Interviewer: The target is 3-deoxy-D-manno-octulosonate 8-phosphate phosphatase KdsC, from unclassified Elusimicrobiota.

Target sequence: MNKNILKKAKNIRLIAMDLDGVLTRGELIVLESGEEIKFWDIKDRMAYAILRRSGINIDLAWITGRASKQVAIRAKELKIKYFYQGIGDKLVPFEEILKDGKYKSEEVAYLGDDWLDLPVLKRAGLSVAPKDAVPEVLKVVDYISKYNGGYGVFREVVEIVLQARGEYDRVLKIFDK

Starting minibinder: QKLEYIREVERGVDSRGREVVIEEYLLRKDGKERIIYAVFWDYPPVVAADTLERLIELAREYFKERGIDFDAIFKR

Folding the sequences together gives this model.
Amino acid sequence: MNKNILKKAKNIRLIAMDLDGVLTRGELIVLESGEEIKFWDIKDRMAYAILRRSGINIDLAWITGRASKQVAIRAKELKIKYFYQGIGDKLVPFEEILKDGKYKSEEVAYLGDDWLDLPVLKRAGLSVAPKDAVPEVLKVVDYISKYNGGYGVFREVVEIVLQARGEYDRVLKIFDK
Amino acid sequence: QKLEYIREVERGVDSRGREVVIEEYLLRKDGKERIIYAVFWDYPPVVAADTLERLIELAREYFKERGIDFDAIFKR
Repeated sequence: MNKNILKKAKNIRLIAMDLDGVLTRGELIVLESGEEIKFWDIKDRMAYAILRRSGINIDLAWITGRASKQVAIRAKELKIKYFYQGIGDKLVPFEEILKDGKYKSEEVAYLGDDWLDLPVLKRAGLSVAPKDAVPEVLKVVDYISKYNGGYGVFREVVEIVLQARGEYDRVLKIFDK
Repeated sequence: QKLEYIREVERGVDSRGREVVIEEYLLRKDGKERIIYAVFWDYPPVVAADTLERLIELAREYFKERGIDFDAIFKR
């Protein structure tokens, strides 16, 4: 892991992310009929369990352009501290989050994949893009994920933060005894 | 396909400390809507079905083959 990335990740107190193109992809399951069902928005499910069992106080934020009652219910269930939907200018909620939570921008990791994410990606302390992000995003982020959106990008960031804090082995041991 | 999360039906922890969650979804596919249920074992979905009753039957078999009593996960 790049030492510069670990330095930035050590300071992270908030992981903020876009949903579409970052947390979405298909987890495939086959029904008895043979029909294949893709779970687009749940790929990084283990990352929530990792953070929860770690006891590390890292807040989560979702900033999405779409509005959905069911996404809001899911955000509450996953204990997403800051949830913004129907957003056309992501800088607005980003600045509100910094003010409310008293975060410095260098304490925020942001995961984004498209042009709407650029203002936040350029200001976040650790900017991350999925491997399949648009070229303009890939050129400006601190870290390009090993994975496409929905294939574990959020989980990868959680693991980087754990490594940077020296917590990776301790947290792994919780699952491996 | 469009898969819309509806709710968490049940949550528990298996004998090995892994989270097991039953979730309900609305599936929109080929112009049709229907409810599906899925069981997640930490992070991947491992079984799914069109009814909760059938999901439970499939999950019992799936976990039994792996040495886990599915019903015990949720009993309080």

Every structure and binding effect here is computed, not measured.

For the Glu8Asp/Arg54Gln variant, which way does binding move?

Designer: Downward: predicted binding deteriorates, with no reliable pose. Asp8, in the binder's first strand, keeps the negative charge that sits near the target's Glu77. Gln54, in the first helix, cannot replace arginine's salt bridge to the target's Glu32. That may be the cost, but the mutations aren't separated.

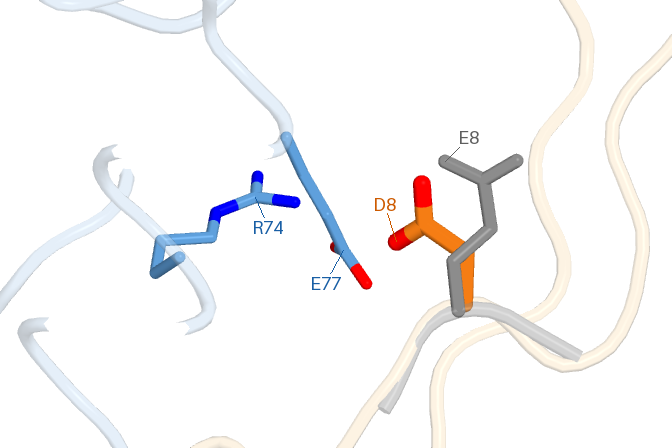
Glu8Asp overlaid on the parent's pose near Arg74 and Glu77, with the old side chain gray, the new one orange and target residues blue. In every panel, a dashed line is a polar contact in that particular model; the discussion ignores those that don't recur across predictions.

Interviewer: Does Glu4Val/Arg34Tyr do anything to binding?

Designer: Yes, it is predicted to weaken it greatly, leaving the pose uncertain. In the parent, still the starting design, Glu4 rests against the target's Gln70, and Arg34, in the third strand, pairs with the target's Glu35. Valine is shorter and tyrosine uncharged, so either could be responsible.

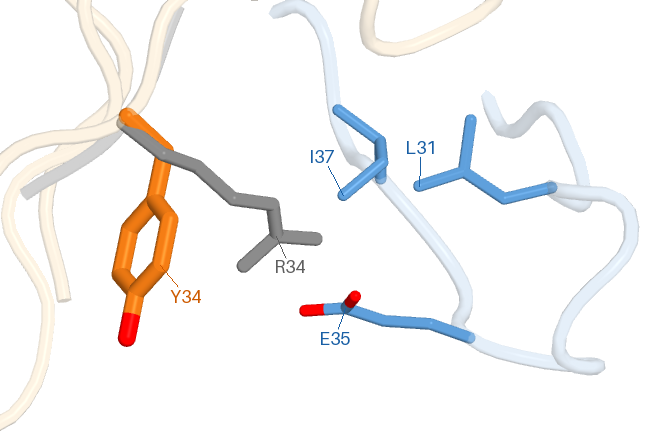
Arg34Tyr overlaid on the parent's pose, near the target's Leu31, Glu35 and Ile37.

Interviewer: Does Ala72Glu gain or lose affinity relative to the parent?

Designer: Neither, by prediction. This position in the binder's second helix makes no lasting target contact with either side chain, so the parent stays.

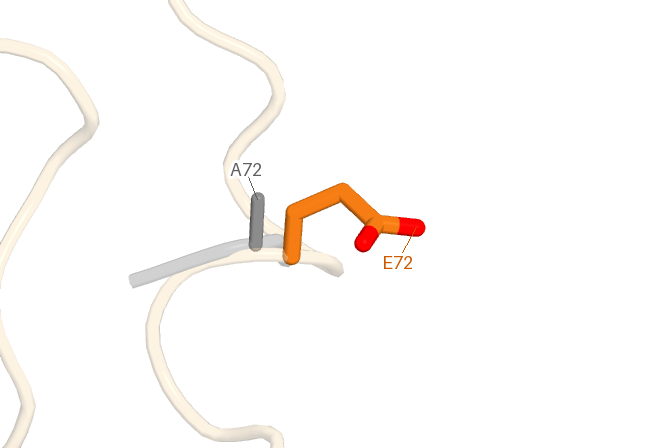
Ala72Glu, with no target residue close enough to draw.

Interviewer: Is Asp42Phe favourable or unfavourable?

Designer: Unfavourable in the model, with no dependable pose. The binder's loop residue Asp42 touches the target's Met46 and forms a salt bridge with its Arg53. Phenylalanine might suit methionine, but losing the charge pair or adding bulk probably outweighs that.

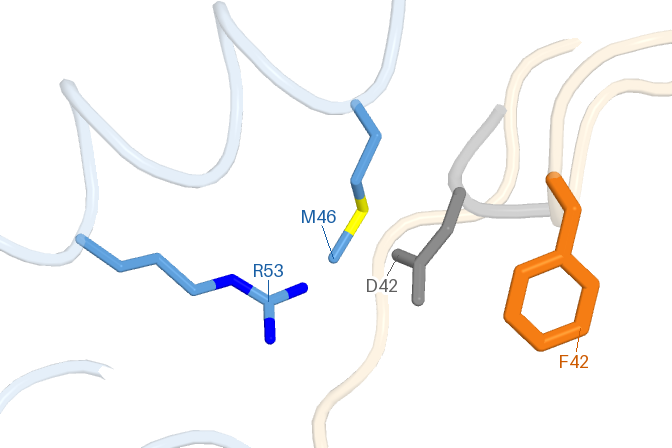
Asp42Phe overlaid on the parent's pose, near the target's Met46 and Arg53.

Interviewer: Which direction does binding take with Leu3Arg/Glu8Gln?

Designer: Sharply downward, the prediction says, and the binder has no convincing placement. Gln8 removes a like charge near the target's Glu77, which ought to help. But Leu3 lies against the target's Ile37 and Phe39, so I suspect that hydrophobic patch tolerates arginine poorly.

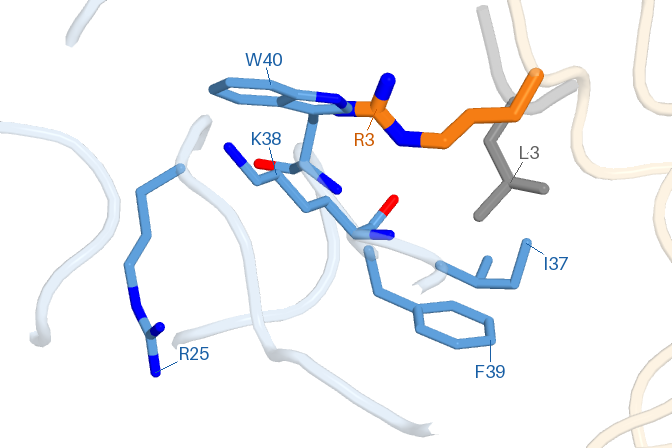
Leu3Arg overlaid on the parent's pose, near the target's Arg25, Ile37, Lys38, Phe39 and Trp40.

Interviewer: Does Arg7Lys affect binding at all?

Designer: Not really; it's predicted to be neutral. Both positive side chains only graze the target's Glu77 from the first strand. The binder's Lys29 gains contact with the target's Glu35, but the parent stays.

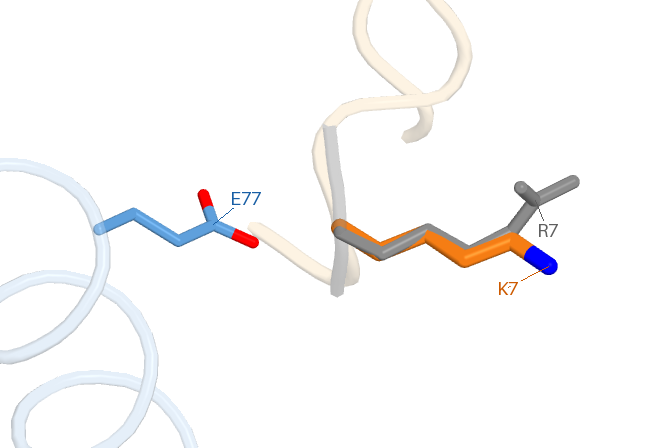
Arg7Lys beside the target's Glu77.

Interviewer: Is affinity lost or gained with Arg34Ala/Tyr43Trp?

Designer: Predicted affinity is lost, and the pose becomes uncertain. Alanine cannot keep the salt bridge to the target's Glu35, while tryptophan enlarges a loop residue that leans on the target's Met46. Either could hurt.

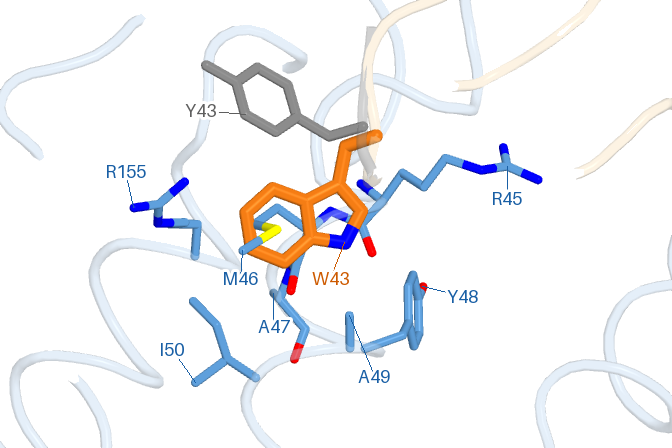
Tyr43Trp overlaid on the parent's pose, near the target's Arg45 through Ile50 and Arg155.

Interviewer: Is Tyr43Lys/Pro44Arg favourable or unfavourable?

Designer: Favourable by prediction, and it becomes the parent. The pose shifts. Where Tyr43 met the target's Met46, Lys43 lies against its Tyr151 and hydrogen-bonds to it through the backbone. Pro44 had no steady contact, whereas Arg44, in the fourth strand, forms a salt bridge with the target's Asp132. Engaging these target loop residues plausibly helps, though neither mutation is isolated. Elsewhere, the binder's Gln1 trades the target's Lys38 backbone for Gln70, and Leu3 loses the target's Ile37.

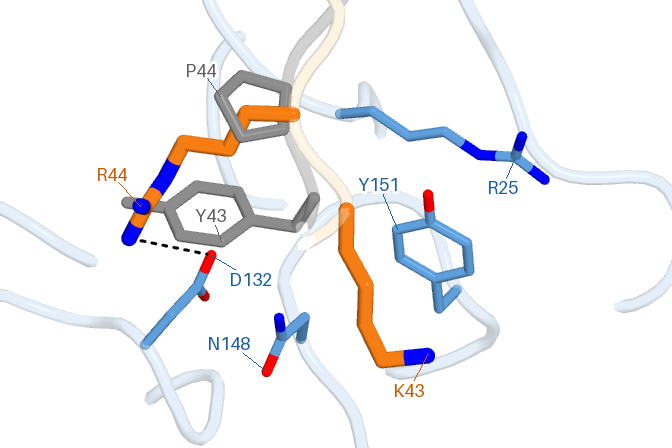
Tyr43Lys/Pro44Arg, with the old binder overlaid on the new pose, near the target's Arg25, Asp132, Asn148 and Tyr151.

Interviewer: For Arg34Gln/Phe40Asn, which way does binding go?

Designer: Downward, as modelled. Gln34 gives up the salt bridge to the target's Glu35 and just brushes its Leu31. Also in the third strand, Asn40 exchanges aromatic contact with the target's Phe39 for a hydrogen bond to its Arg25, which the binder's Glu23 now pairs with too. Those polar gains apparently don't cover the losses.

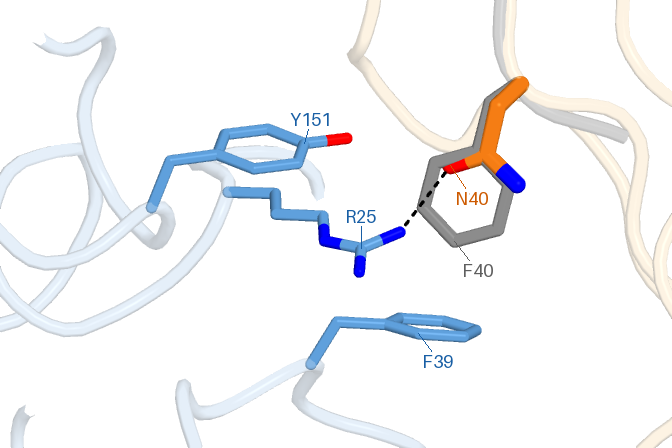
Phe40Asn near the target's Arg25, Phe39 and Tyr151.

Interviewer: Does Leu3Met/Arg34Gln change binding?

Designer: Yes, it weakens predicted binding. Met3 reaches the target's Ile37 as well as Phe39, but Gln34 holds no steady contact, and the binder's Gln1 loses its hydrogen bond to the target's Gln70. Every variant replacing Arg34 fares worse, suggesting its salt bridge matters, though each carries another mutation.

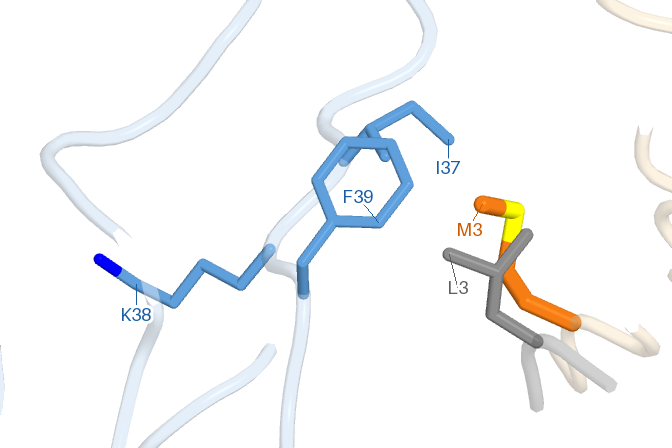
Leu3Met near the target's Ile37, Lys38 and Phe39.

Interviewer: Does Gln1His/Glu23Asp lose or gain affinity?

Designer: Neither, computationally, so the parent stays. At the binder's tip, histidine preserves glutamine's hydrogen bonds to the target's Gln70 and Glu36 backbone, and adds packing against Ile37 and Gln70 without evident benefit. In this pose, neither acid at binder position 23 steadily engages the target.

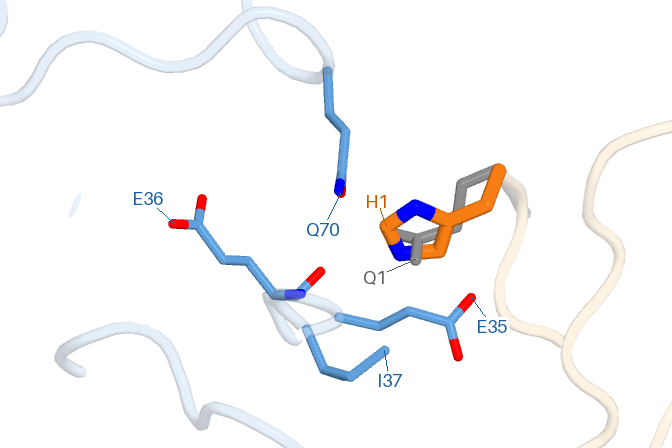
Gln1His near the target's Glu35, Glu36, Ile37 and Gln70.

Interviewer: Is Lys29Arg/Pro45Ala favourable or unfavourable?

Designer: Neither; the prediction looks neutral, and it isn't kept. Arg29, in the second strand, retains the salt bridge to the target's Glu35 and adds hydrogen bonds to its Gln70 and Glu36 backbone. Ala45 still touches the target's Phe39 and bonds backbone to backbone with its Arg25, but loses proline's contact with Ile29 there. Gains and losses may cancel.

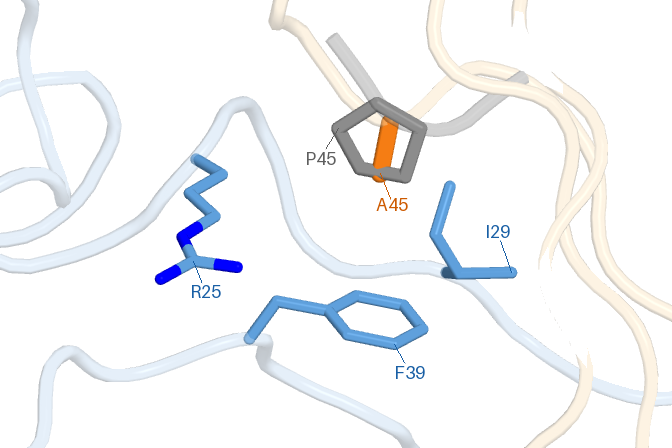
Pro45Ala near the target's Arg25, Ile29 and Phe39.

Interviewer: Which way does Ile36Leu move binding?

Designer: Neither way in the model, so the parent stands. From the third strand, leucine touches the target's Leu31 as well as Ile37, a reasonable hydrophobic match, while the binder's Arg54 loses its packing against the target's Glu32.

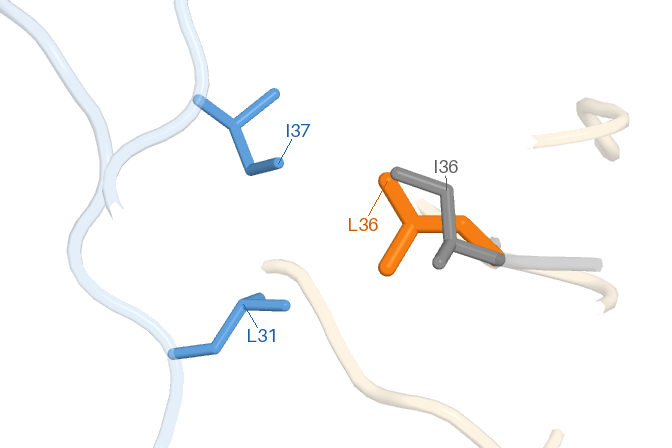
Ile36Leu near the target's Leu31 and Ile37.

Interviewer: Does Lys29Ser do anything to binding?

Designer: Yes, it strengthens predicted binding and becomes the parent. A hydrogen bond replaces the salt bridge to the target's Glu35. Perhaps a short polar group suffices because the binder's Arg34 already pairs with that glutamate, but the contacts don't really explain the gain.

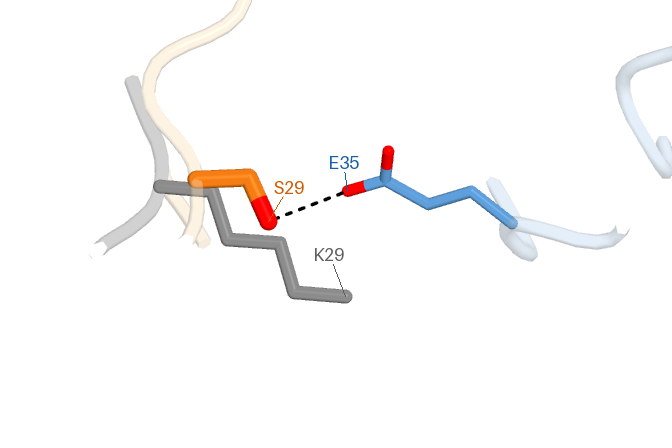
Lys29Ser beside the target's Glu35.

Interviewer: Does Lys2Glu/Ile36Leu lose or gain affinity?

Designer: It gains predicted affinity, and both mutations stay. Lys2 had no lasting contact, while Glu2 forms a salt bridge with the target's Arg45, despite sitting near its Glu77. Leu36 settles against the target's Leu31 and Ile37, which isoleucine only skims in this parent. Ile36Leu alone was neutral, which points toward Glu2, but that comparison predates Ser29.

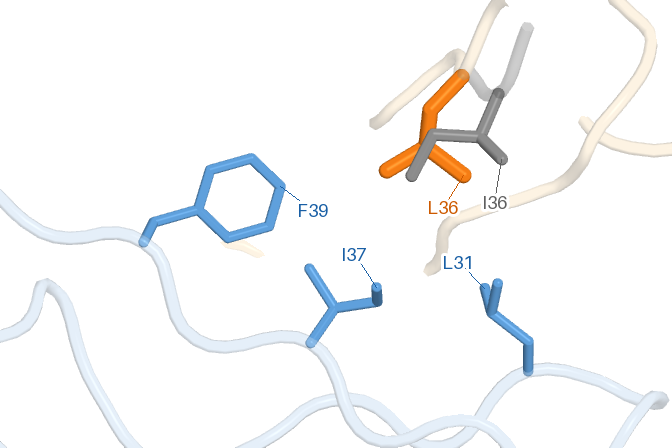
Ile36Leu near the target's Leu31, Ile37 and Phe39.

Interviewer: Which design is best overall?

Designer: That one, carrying Lys2Glu/Lys29Ser/Ile36Leu/Tyr43Lys/Pro44Arg. Its modelled interface is confident, and its predicted binding is far better than the starting design's.

Final sequence: QELEYIREVERGVDSRGREVVIEEYLLRSDGKERILYAVFWDKRPVVAADTLERLIELAREYFKERGIDFDAIFKR

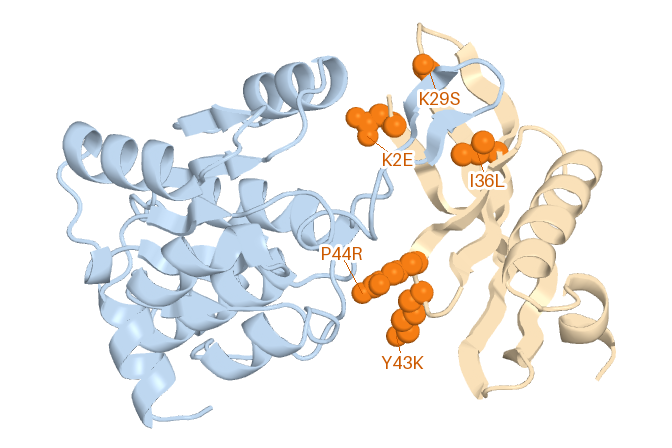
The final complex, with the target pale blue, the binder pale orange and side chains that differ from the start as orange spheres.

Interviewer: What does this target want from a binder?

Designer: The predictions favour a hydrophobic centre ringed by polar partners. The binder's Leu3, Tyr25, Ala38, Phe40 and Pro45 surround the target's Phe39, while Leu27 and Leu36 cover its Ile37.

Around that, they favour positive side chains at binder positions 34, 44 and 54, facing the target's Glu35, Asp132 and Glu32, and an acid at position 2, facing its Arg45. Binder position 29 suits a small hydrogen-bonding residue beside the target's Glu35, Lys43 fits against its Tyr151, and position 1 takes glutamine or histidine to reach its Gln70.

They argue against phenylalanine at binder position 42, at least in the starting pose. More tentatively, since these mutations come in pairs, they argue against charged or polar replacements for Leu3 and Phe40, and against giving up Arg34 or Arg54.